# Tuning a minibinder against a bacterial tRNA methyltransferase

The surface this binder covers is a patchwork of short helical stretches and loops, where prolines and an isoleucine lie among polar and charged side chains. It belongs to a bacterial tRNA (cytidine(34)-2'-O)-methyltransferase. The binder is an 88-residue helical miniprotein that meets it with helices 2, 3 and 4.

Target sequence: MFNIILFQPEIPPNTGNIIRLCANTGSQLHLIRPLGFDLDDKHLRRAGLDYHEYASVRVYDTLVECLDTLPKQSVRRESPNTDHRTEHLPHSKLPPTAEEPNASLAELADTCRVFAFTTKASHPYHEVQFQRGDAFLFGPESRGLPPEVLAAFVPERRLRLPMLPDNRSLNLSNTVAVTVFEAWRQCGFDGAGLGN

Starting binder: MKTDKELEKELKKALKAFKEAVKKDDDEEESSAMSRLFDAIQDAMDQSPEIYELVRILFRRRAENGGDDDDFDDFLIKIAREILKILR

Structure prediction before any mutation:
Amino acid sequence: MFNIILFQPEIPPNTGNIIRLCANTGSQLHLIRPLGFDLDDKHLRRAGLDYHEYASVRVYDTLVECLDTLPKQSVRRESPNTDHRTEHLPHSKLPPTAEEPNASLAELADTCRVFAFTTKASHPYHEVQFQRGDAFLFGPESRGLPPEVLAAFVPERRLRLPMLPDNRSLNLSNTVAVTVFEAWRQCGFDGAGLGN
Amino acid sequence: MKTDKELEKELKKALKAFKEAVKKDDDEEESSAMSRLFDAIQDAMDQSPEIYELVRILFRRRAENGGDDDDFDDFLIKIAREILKILR
Repeated sequence: MFNIILFQPEIPPNTGNIIRLCANTGSQLHLIRPLGFDLDDKHLRRAGLDYHEYASVRVYDTLVECLDTLPKQSVRRESPNTDHRTEHLPHSKLPPTAEEPNASLAELADTCRVFAFTTKASHPYHEVQFQRGDAFLFGPESRGLPPEVLAAFVPERRLRLPMLPDNRSLNLSNTVAVTVFEAWRQCGFDGAGLGN
Repeated sequence: MKTDKELEKELKKALKAFKEAVKKDDDEEESSAMSRLFDAIQDAMDQSPEIYELVRILFRRRAENGGDDDDFDDFLIKIAREILKILR
């Protein structure tokens, strides 16, 4: 089971398909306001959702509130080693914190296993080892995740799907589906009913 | 890469099909036509920073209004029409 987080989703049929996907894969869906639609929109209901699939969706006023509900890891700080003799490798893994508008977001993004998906990322999603309970964050369809949200994630937590060059971006529900099934495959499809 | 003229032609075709599907009130036909309309809108956004910014603003304003006055079908038609004004 994974956590799927949609940041300010805008297109009702995409969210409807993702609610169904979460039900099919045992994943938890989290929606971050503002939403571009009412939850009773006809296009949302066209996914054929039953009451249990619909009632399982969680909605939050902020991304911080959402991440606060997720399992936390111990904050890892790299010990200062004798690496002032490391040539000129940047210490980008834990840059000095400065006062920033989303300091609480950056701390939660560091202590939760949350991966932000953006076409601007350099890390292909399939090179990451995912775990049960991992969270996947996706932006609004028209604009993607805002820079201030992305800035809260270290580069290793910003992922993209590999695609042929010069192609249209995938539909959000397809992107989520591919991500969930790859993560579930890495977990050996734990809990899946593979018939016959 | 598509030209503005190719984008305009595709968007007009997708918009016409969507309007016809909405009038028929057929869930499958409307869903299919909506998907093609989104593809045409996305193609225009990918080619034009001006169109990208317009669509972003329109979606943001809809979310900020809370209870929007028009349904999502009418909103998509509005977006398509605004894009066509730019492409002409």

Every structure and every shift in binding described here is computed, and none is measured. Each trial alters the running best, which begins as the starting design, and is compared with it.

## 1. F72W

The binder's Phe72, on helix 4, rests against the target's Ile11, Pro12 and His43. Would you expect F72W to loosen the binder's hold?

Yes, the predicted hold loosens. The variant has no reliable placement on the target, so there are no new contacts to inspect. Tryptophan's double ring may be too bulky for the spot.

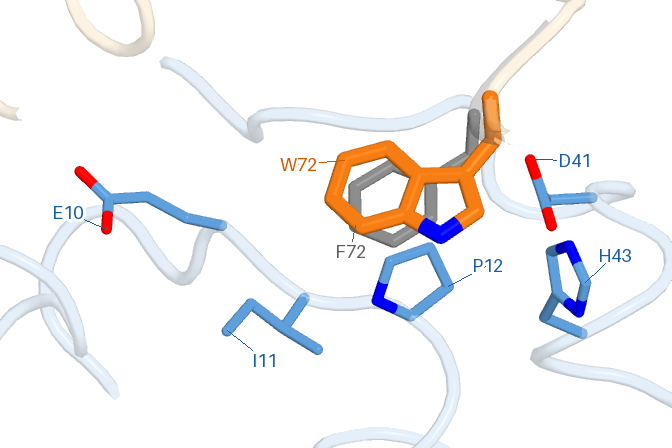
F72W laid onto the earlier pose near the target's Ile11, Pro12 and His43, with the old side chain gray, the new one orange and target residues blue. Throughout, dashed lines are the polar contacts of just the one model drawn; the text counts only contacts that most of the models share.

## 2. F72K

F72K replaces the same ring, between the target's Ile11, Pro12 and His43, with a flexible, charged chain. Is this variant a weaker or stronger partner?

Weaker, the prediction says, and again no dependable pose emerges. Lysine probably brings a charge into a largely nonpolar spot while giving up the ring's flat packing surface. Phe72 stays.

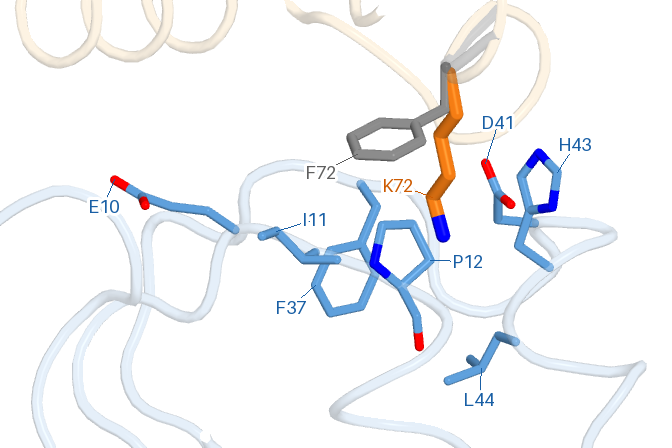
F72K laid onto the earlier pose, near the target's Ile11, Pro12, Phe37 and His43.

## 3. D73S

Next door, the binder's Asp73 forms a salt bridge with the target's Lys42 and a hydrogen bond with its His43. How does D73S compare with the running best in affinity?

The two match closely in the prediction. Serine keeps the hydrogen bond and loses the salt bridge, which suggests that this charge pair contributes little. The change is not kept.

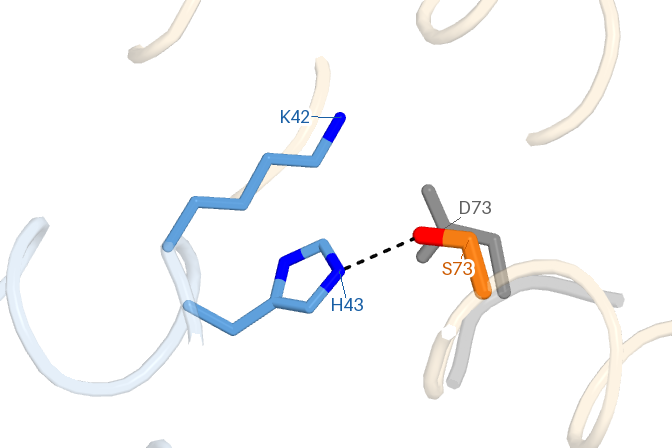
D73S beside the target's Lys42 and His43.

## 4. A63F

Ala63, on the binder's helix 3, sits against the target's Pro34. Would you rate A63F as positive, negative or null for affinity?

Strongly negative, by the calculation, with no trustworthy pose. Where a lone methyl group already reaches the target, there is probably no room for a phenyl ring.

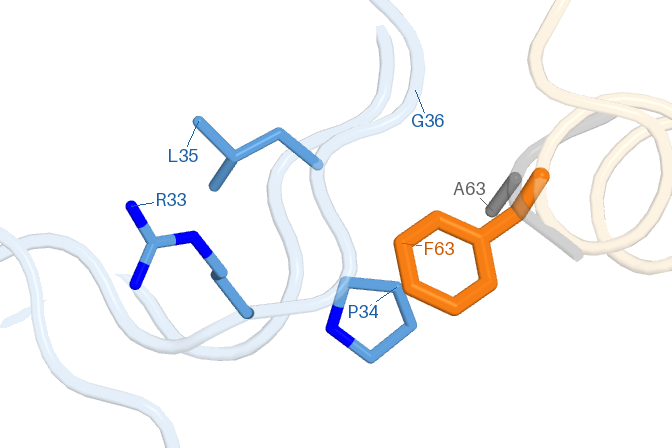
A63F laid onto the earlier pose, near the target's Pro34, Leu35 and Gly36.

## 5. M45K

The binder's Met45, on helix 2, leans on the target's Ser142. Would you expect M45K to loosen the hold?

No, it is predicted to tighten it, and M45K joins the running best. The lysine only grazes the target's Glu141 and Ser142, so direct contacts do not explain the gain. A polar side chain may simply suit this polar, partly acidic loop better than methionine does.

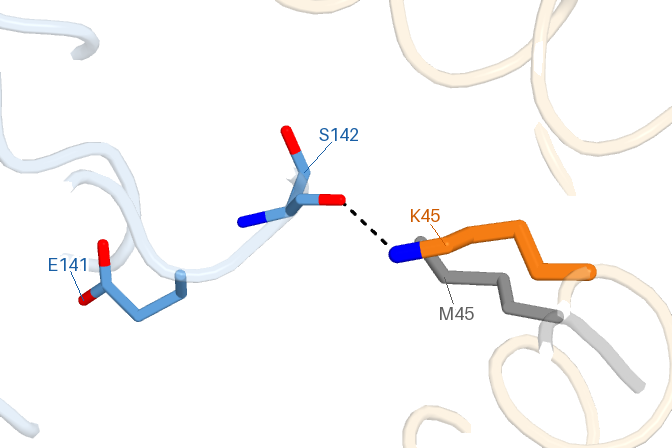
M45K beside the target's Glu141 and Ser142.

## 6. F59Q

In the running best, Phe59 on helix 3 lies against the target's Glu10 and Ser142. Does F59Q make a weaker or stronger partner?

Much weaker, it appears from the model, which cannot place the variant with any certainty. Although both of those target residues are polar, the ring probably supplies a broad, rigid surface that glutamine cannot match.

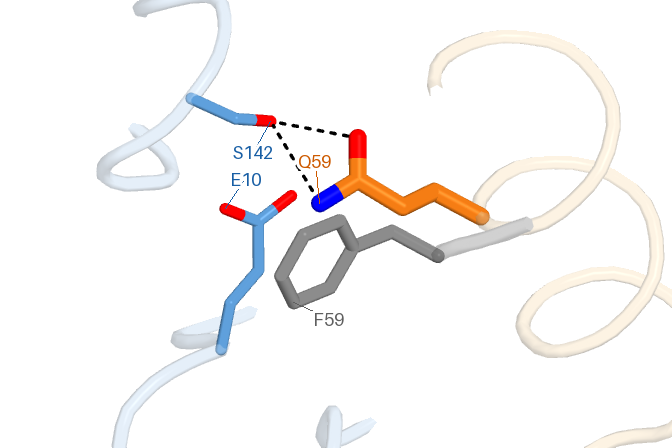
F59Q with the target's Glu10 and Ser142.

## 7. Y52H

The binder's Tyr52, also on helix 3, just brushes the target's Ser142 and Arg143. Where does Y52H stand against the running best?

Its computed affinity is about level. Histidine keeps only a faint touch on Ser142. This position seems too peripheral for the choice of ring to matter much, and Tyr52 stays.

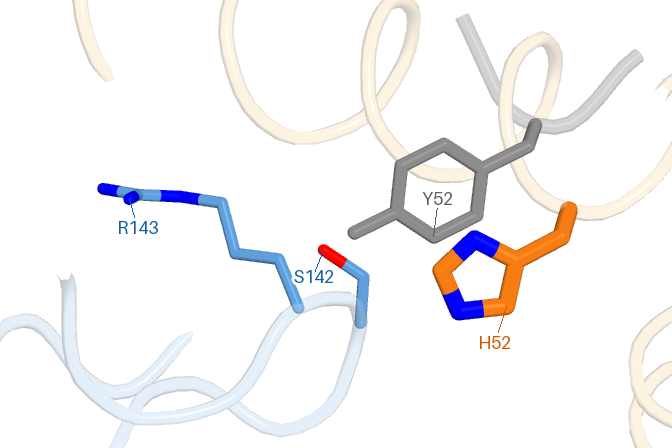
Y52H near the target's Ser142 and Arg143.

## 8. S31F

Ser31, on the binder's helix 2, makes no lasting contact with the target. Is S31F positive, negative or null for affinity?

Positive, according to the prediction, and it is carried forward alongside M45K. The new ring settles on the target's Pro13, while the binder's Arg56 loses its contact with the target's Arg143. Aromatic rings stack well on proline, so the gain likely comes from covering nonpolar surface that serine leaves unused.

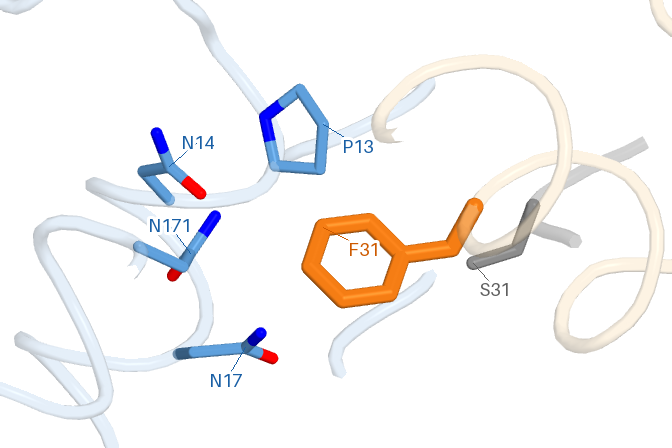
S31F near the target's Pro13, Asn14, Asn17 and Asn171.

## 9. F59S

F59S puts a small polar side chain where the binder's Phe59 meets the target's Glu10 and Ser142. Would you expect the hold to loosen?

Yes, the modelled hold loosens sharply, and no convincing pose remains. With glutamine and serine both faring so poorly, the likeliest reading is that this position needs a large nonpolar side chain.

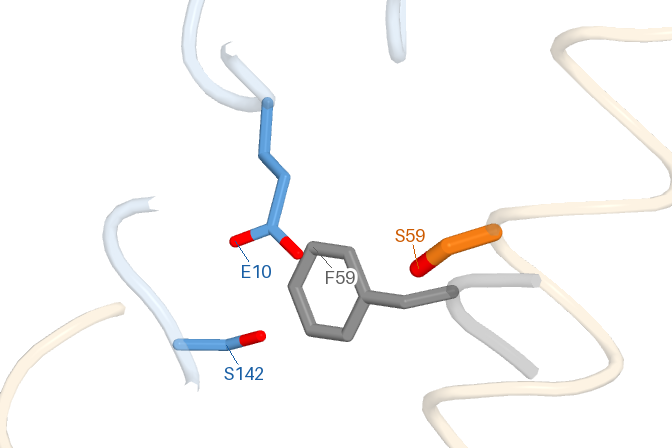
F59S with the target's Glu10 and Ser142.

## 10. M34L, A63V and F72M

The binder's Met34 touches the target's Pro13, its Ala63 touches Pro34, and its Phe72 touches Ile11 and Pro12. Do M34L, A63V and F72M together make a weaker or stronger partner?

A far weaker one is predicted, although all three positions stay nonpolar. Leu34 meets the target's Pro13 and His43, Val63 still meets Pro34, and Met72 keeps Pro12 but loses Ile11. Elsewhere, the binder's Phe31 and Asp46 gain contacts, while its Asp39 leaves the target's Arg168. Losing the ring at 72 or crowding position 63 would fit earlier trials, but no single change can be blamed.

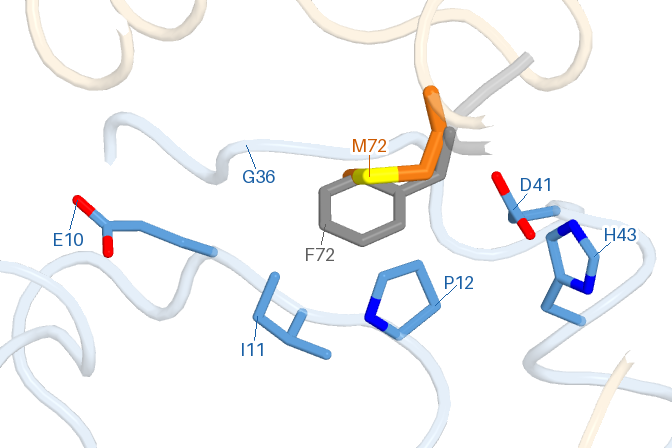
F72M, one of the three changes, near the target's Ile11, Pro12 and His43.

## 11. M34Q, R62N and D69V

The binder's Met34 lies on the target's Pro13, and its Arg62 hydrogen-bonds to the backbone of the target's Gly36. Asp69, in a binder loop, has no regular partner. How does the combination of M34Q, R62N and D69V compare with the running best?

It falls far short in predicted affinity and has no reliable pose. Glutamine may be too polar for the proline surface, and asparagine too short to reach Gly36, but this trial cannot separate the effects.

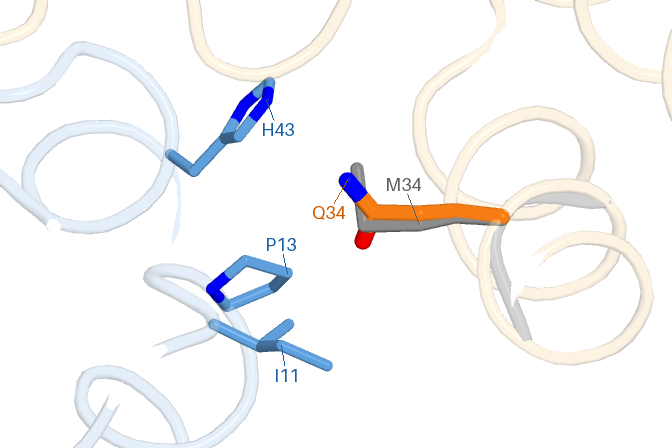
M34Q laid onto the earlier pose, near the target's Ile11, Pro13 and His43.

## 12. D27R, D43G and D73H

Three binder aspartates form salt bridges with the target: Asp27 with Arg46, Asp43 with Arg168, and Asp73 with Lys42. Asp73 also hydrogen-bonds to the target's His43. How would you rate D27R, D43G and D73H together?

Heavily negative, in the prediction. The pose shifts and all three bridges disappear. Arg27 lies against the target's Arg46, which His73 merely grazes, and Gly43 hardly reaches Arg168. The binder's Phe31 and Asp46 gain contacts, but its Asp39, Ala63 and Asp71 lose theirs.

One bridge seems dispensable in trial 3. Removing three, and setting one positive charge beside another, probably costs too much against these basic residues.

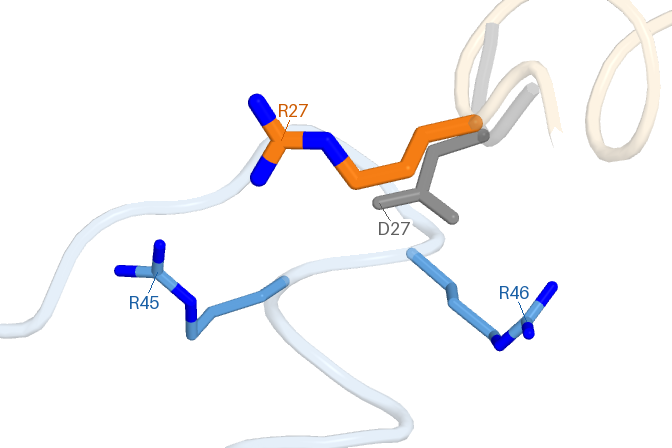
D27R near the target's Arg45 and Arg46, with the old binder laid onto the new pose.

## 13. Q42M, A63G and F72S

The binder's Gln42 hydrogen-bonds to the backbone of the target's Glu141 and Ser142. Its Ala63 rests on Pro34, and its Phe72 on Ile11 and Pro12. Would you expect Q42M, A63G and F72S together to loosen the hold?

Yes, the computed hold is much looser. Met42 and Gly63 only skim the target, and Ser72 trades nonpolar packing for a hydrogen bond to the target's Asp41. The binder's Arg56 regains Arg143, but its Lys45 loses a hydrogen bond to the Ser142 backbone and its Asp71 loses a salt bridge to the target's Lys42. Contact thins at all three changed sites, so the cost may well be shared.

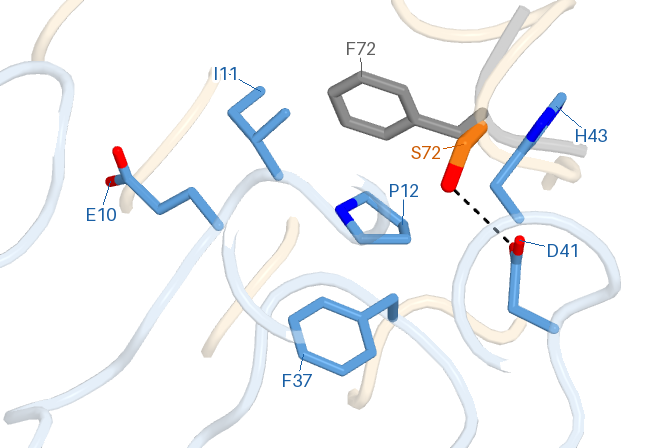
F72S, one of the three changes, near the target's Ile11, Pro12, Asp41 and His43.

## 14. F38W, Q42K and K45H

Along helix 2, the binder's Phe38 lies against the target's Ile11, Glu141 and Ser142. Its Gln42 hydrogen-bonds to the backbone of Glu141 and Ser142, and its Lys45 to that of Ser142. Is the variant with F38W, Q42K and K45H a weaker or stronger partner?

Far stronger, the prediction indicates, and all three changes enter the running best. Trp38 covers the same three residues with a larger ring. The binder's Lys42 hydrogen-bonds to the target's Ser169, and His45 keeps the Ser142 backbone bond while also packing against that residue.

The pose shifts as well. The binder's Asp27 moves its salt bridge from the target's Arg46 to Arg45, and its Glu30 packs against Arg46. Its Asp39 lets go of Arg168, and its Asp73 loses the bond to His43. A fuller fit along the Ser142 loop is a plausible cause of the gain, though the credit belongs to the set.

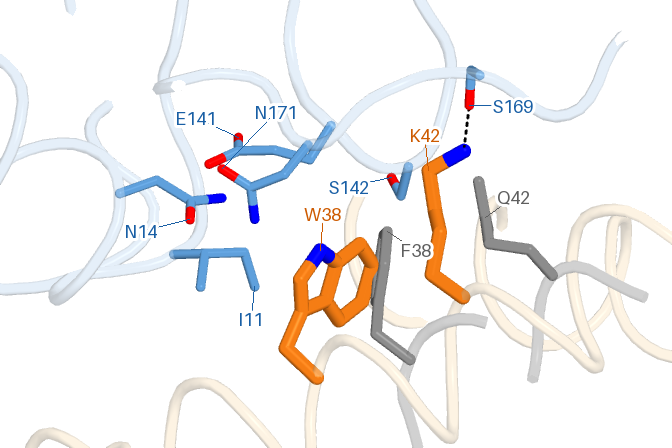
F38W and Q42K near the target's Ile11, Glu141, Ser142 and Ser169.

## 15. S35L

The binder's Ser35, on helix 2, now touches the target's Pro13. How does S35L measure up to the running best?

Its predicted affinity falls well below it, by a large margin. Leucine still touches Pro13, and the binder's Met34 and Asp73 pick up contacts with the target's His43. However, salt bridges are lost between binder Asp27 and target Arg45, and between binder Asp71 and target Lys42. The larger side chain may nudge the helix out of its seat, so Ser35 stays.

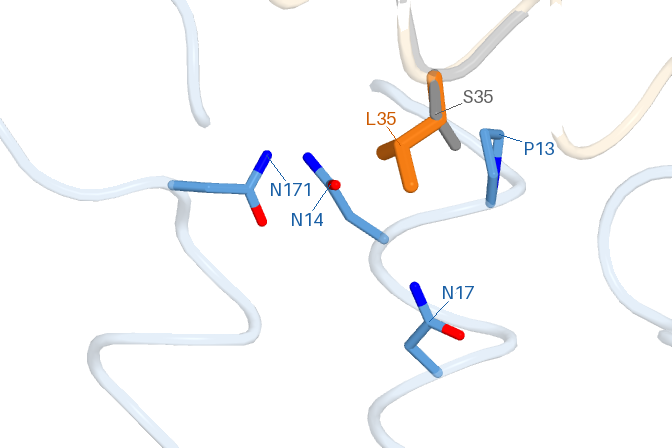
S35L near the target's Pro13, Asn14, Asn17 and Asn171.

## 16. D69V

The binder's loop residue Asp69 still has no steady partner on the target. On its own, is D69V positive, negative or null for affinity?

Null, most likely, going by the prediction, and it is not kept. Valine finds no lasting contact either. This points to M34Q, R62N or both as the trouble in trial 11, although the running best has changed since then.

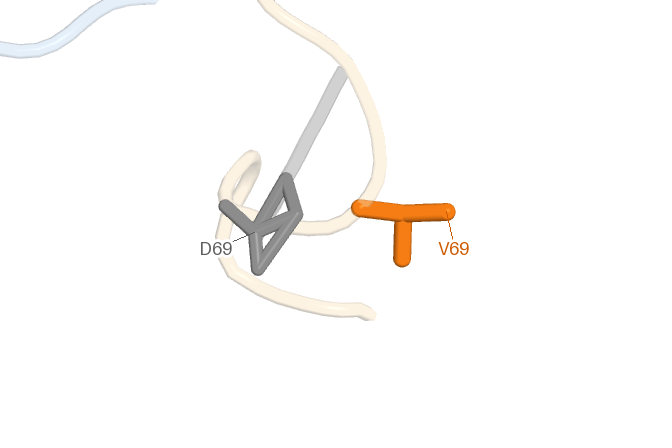
D69V, with no target residue close enough to be drawn.

## What this target wants from a binder

The best design overall comes from trial 14. It differs from the start by S31F, F38W, Q42K and M45H, the last by way of lysine. Its interface is modelled with confidence, and its predicted binding is far better than the starting design's.

Final binder: MKTDKELEKELKKALKAFKEAVKKDDDEEEFSAMSRLWDAIKDAHDQSPEIYELVRILFRRRAENGGDDDDFDDFLIKIAREILKILR

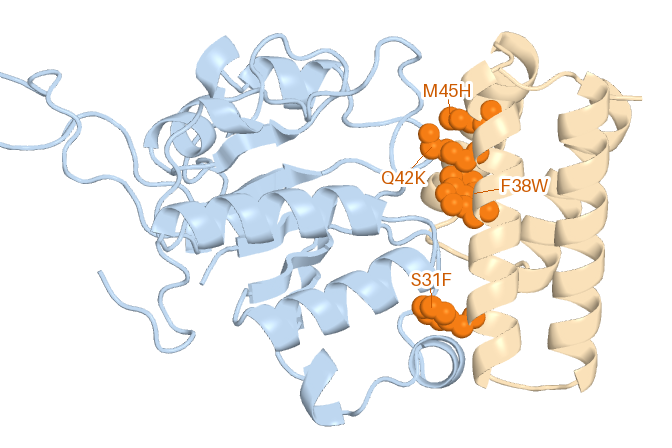
The whole final complex, with the target pale blue, the binder pale orange and the side chains that differ from the start shown as orange spheres.

The predictions favor an aromatic core over the target's Ile11, Pro12 and Pro13. The binder's Phe31 covers Pro13 and reaches Asn17, Arg46 and Ala47, with Met34 alongside on the two prolines. Trp38 and Phe59 both span Ile11 and Ser142, while Phe72 meets Ile11, Pro12, Phe37 and His43. The firmest evidence is for phenylalanine at binder positions 31, 59 and 72, each tested by single changes.

Around that core, they favor polar partners: the binder's His45 at the Ser142 backbone, its Lys42 and Asp46 at Ser169, and its Arg62 at the Gly36 backbone. Acidic binder residues at 27, 30, 43, 71 and 73 pair with the target's Lys42, Arg45, Arg46 and Arg168. Most of these polar contacts are untested individually, and binder positions 52, 69 and 73 each tolerate the one change tried there alone.

The predictions argue against adding bulk at the binder's Ser35 and Ala63, putting polar residues at 59, replacing Phe72 even with a larger ring, and stripping several acidic residues at once.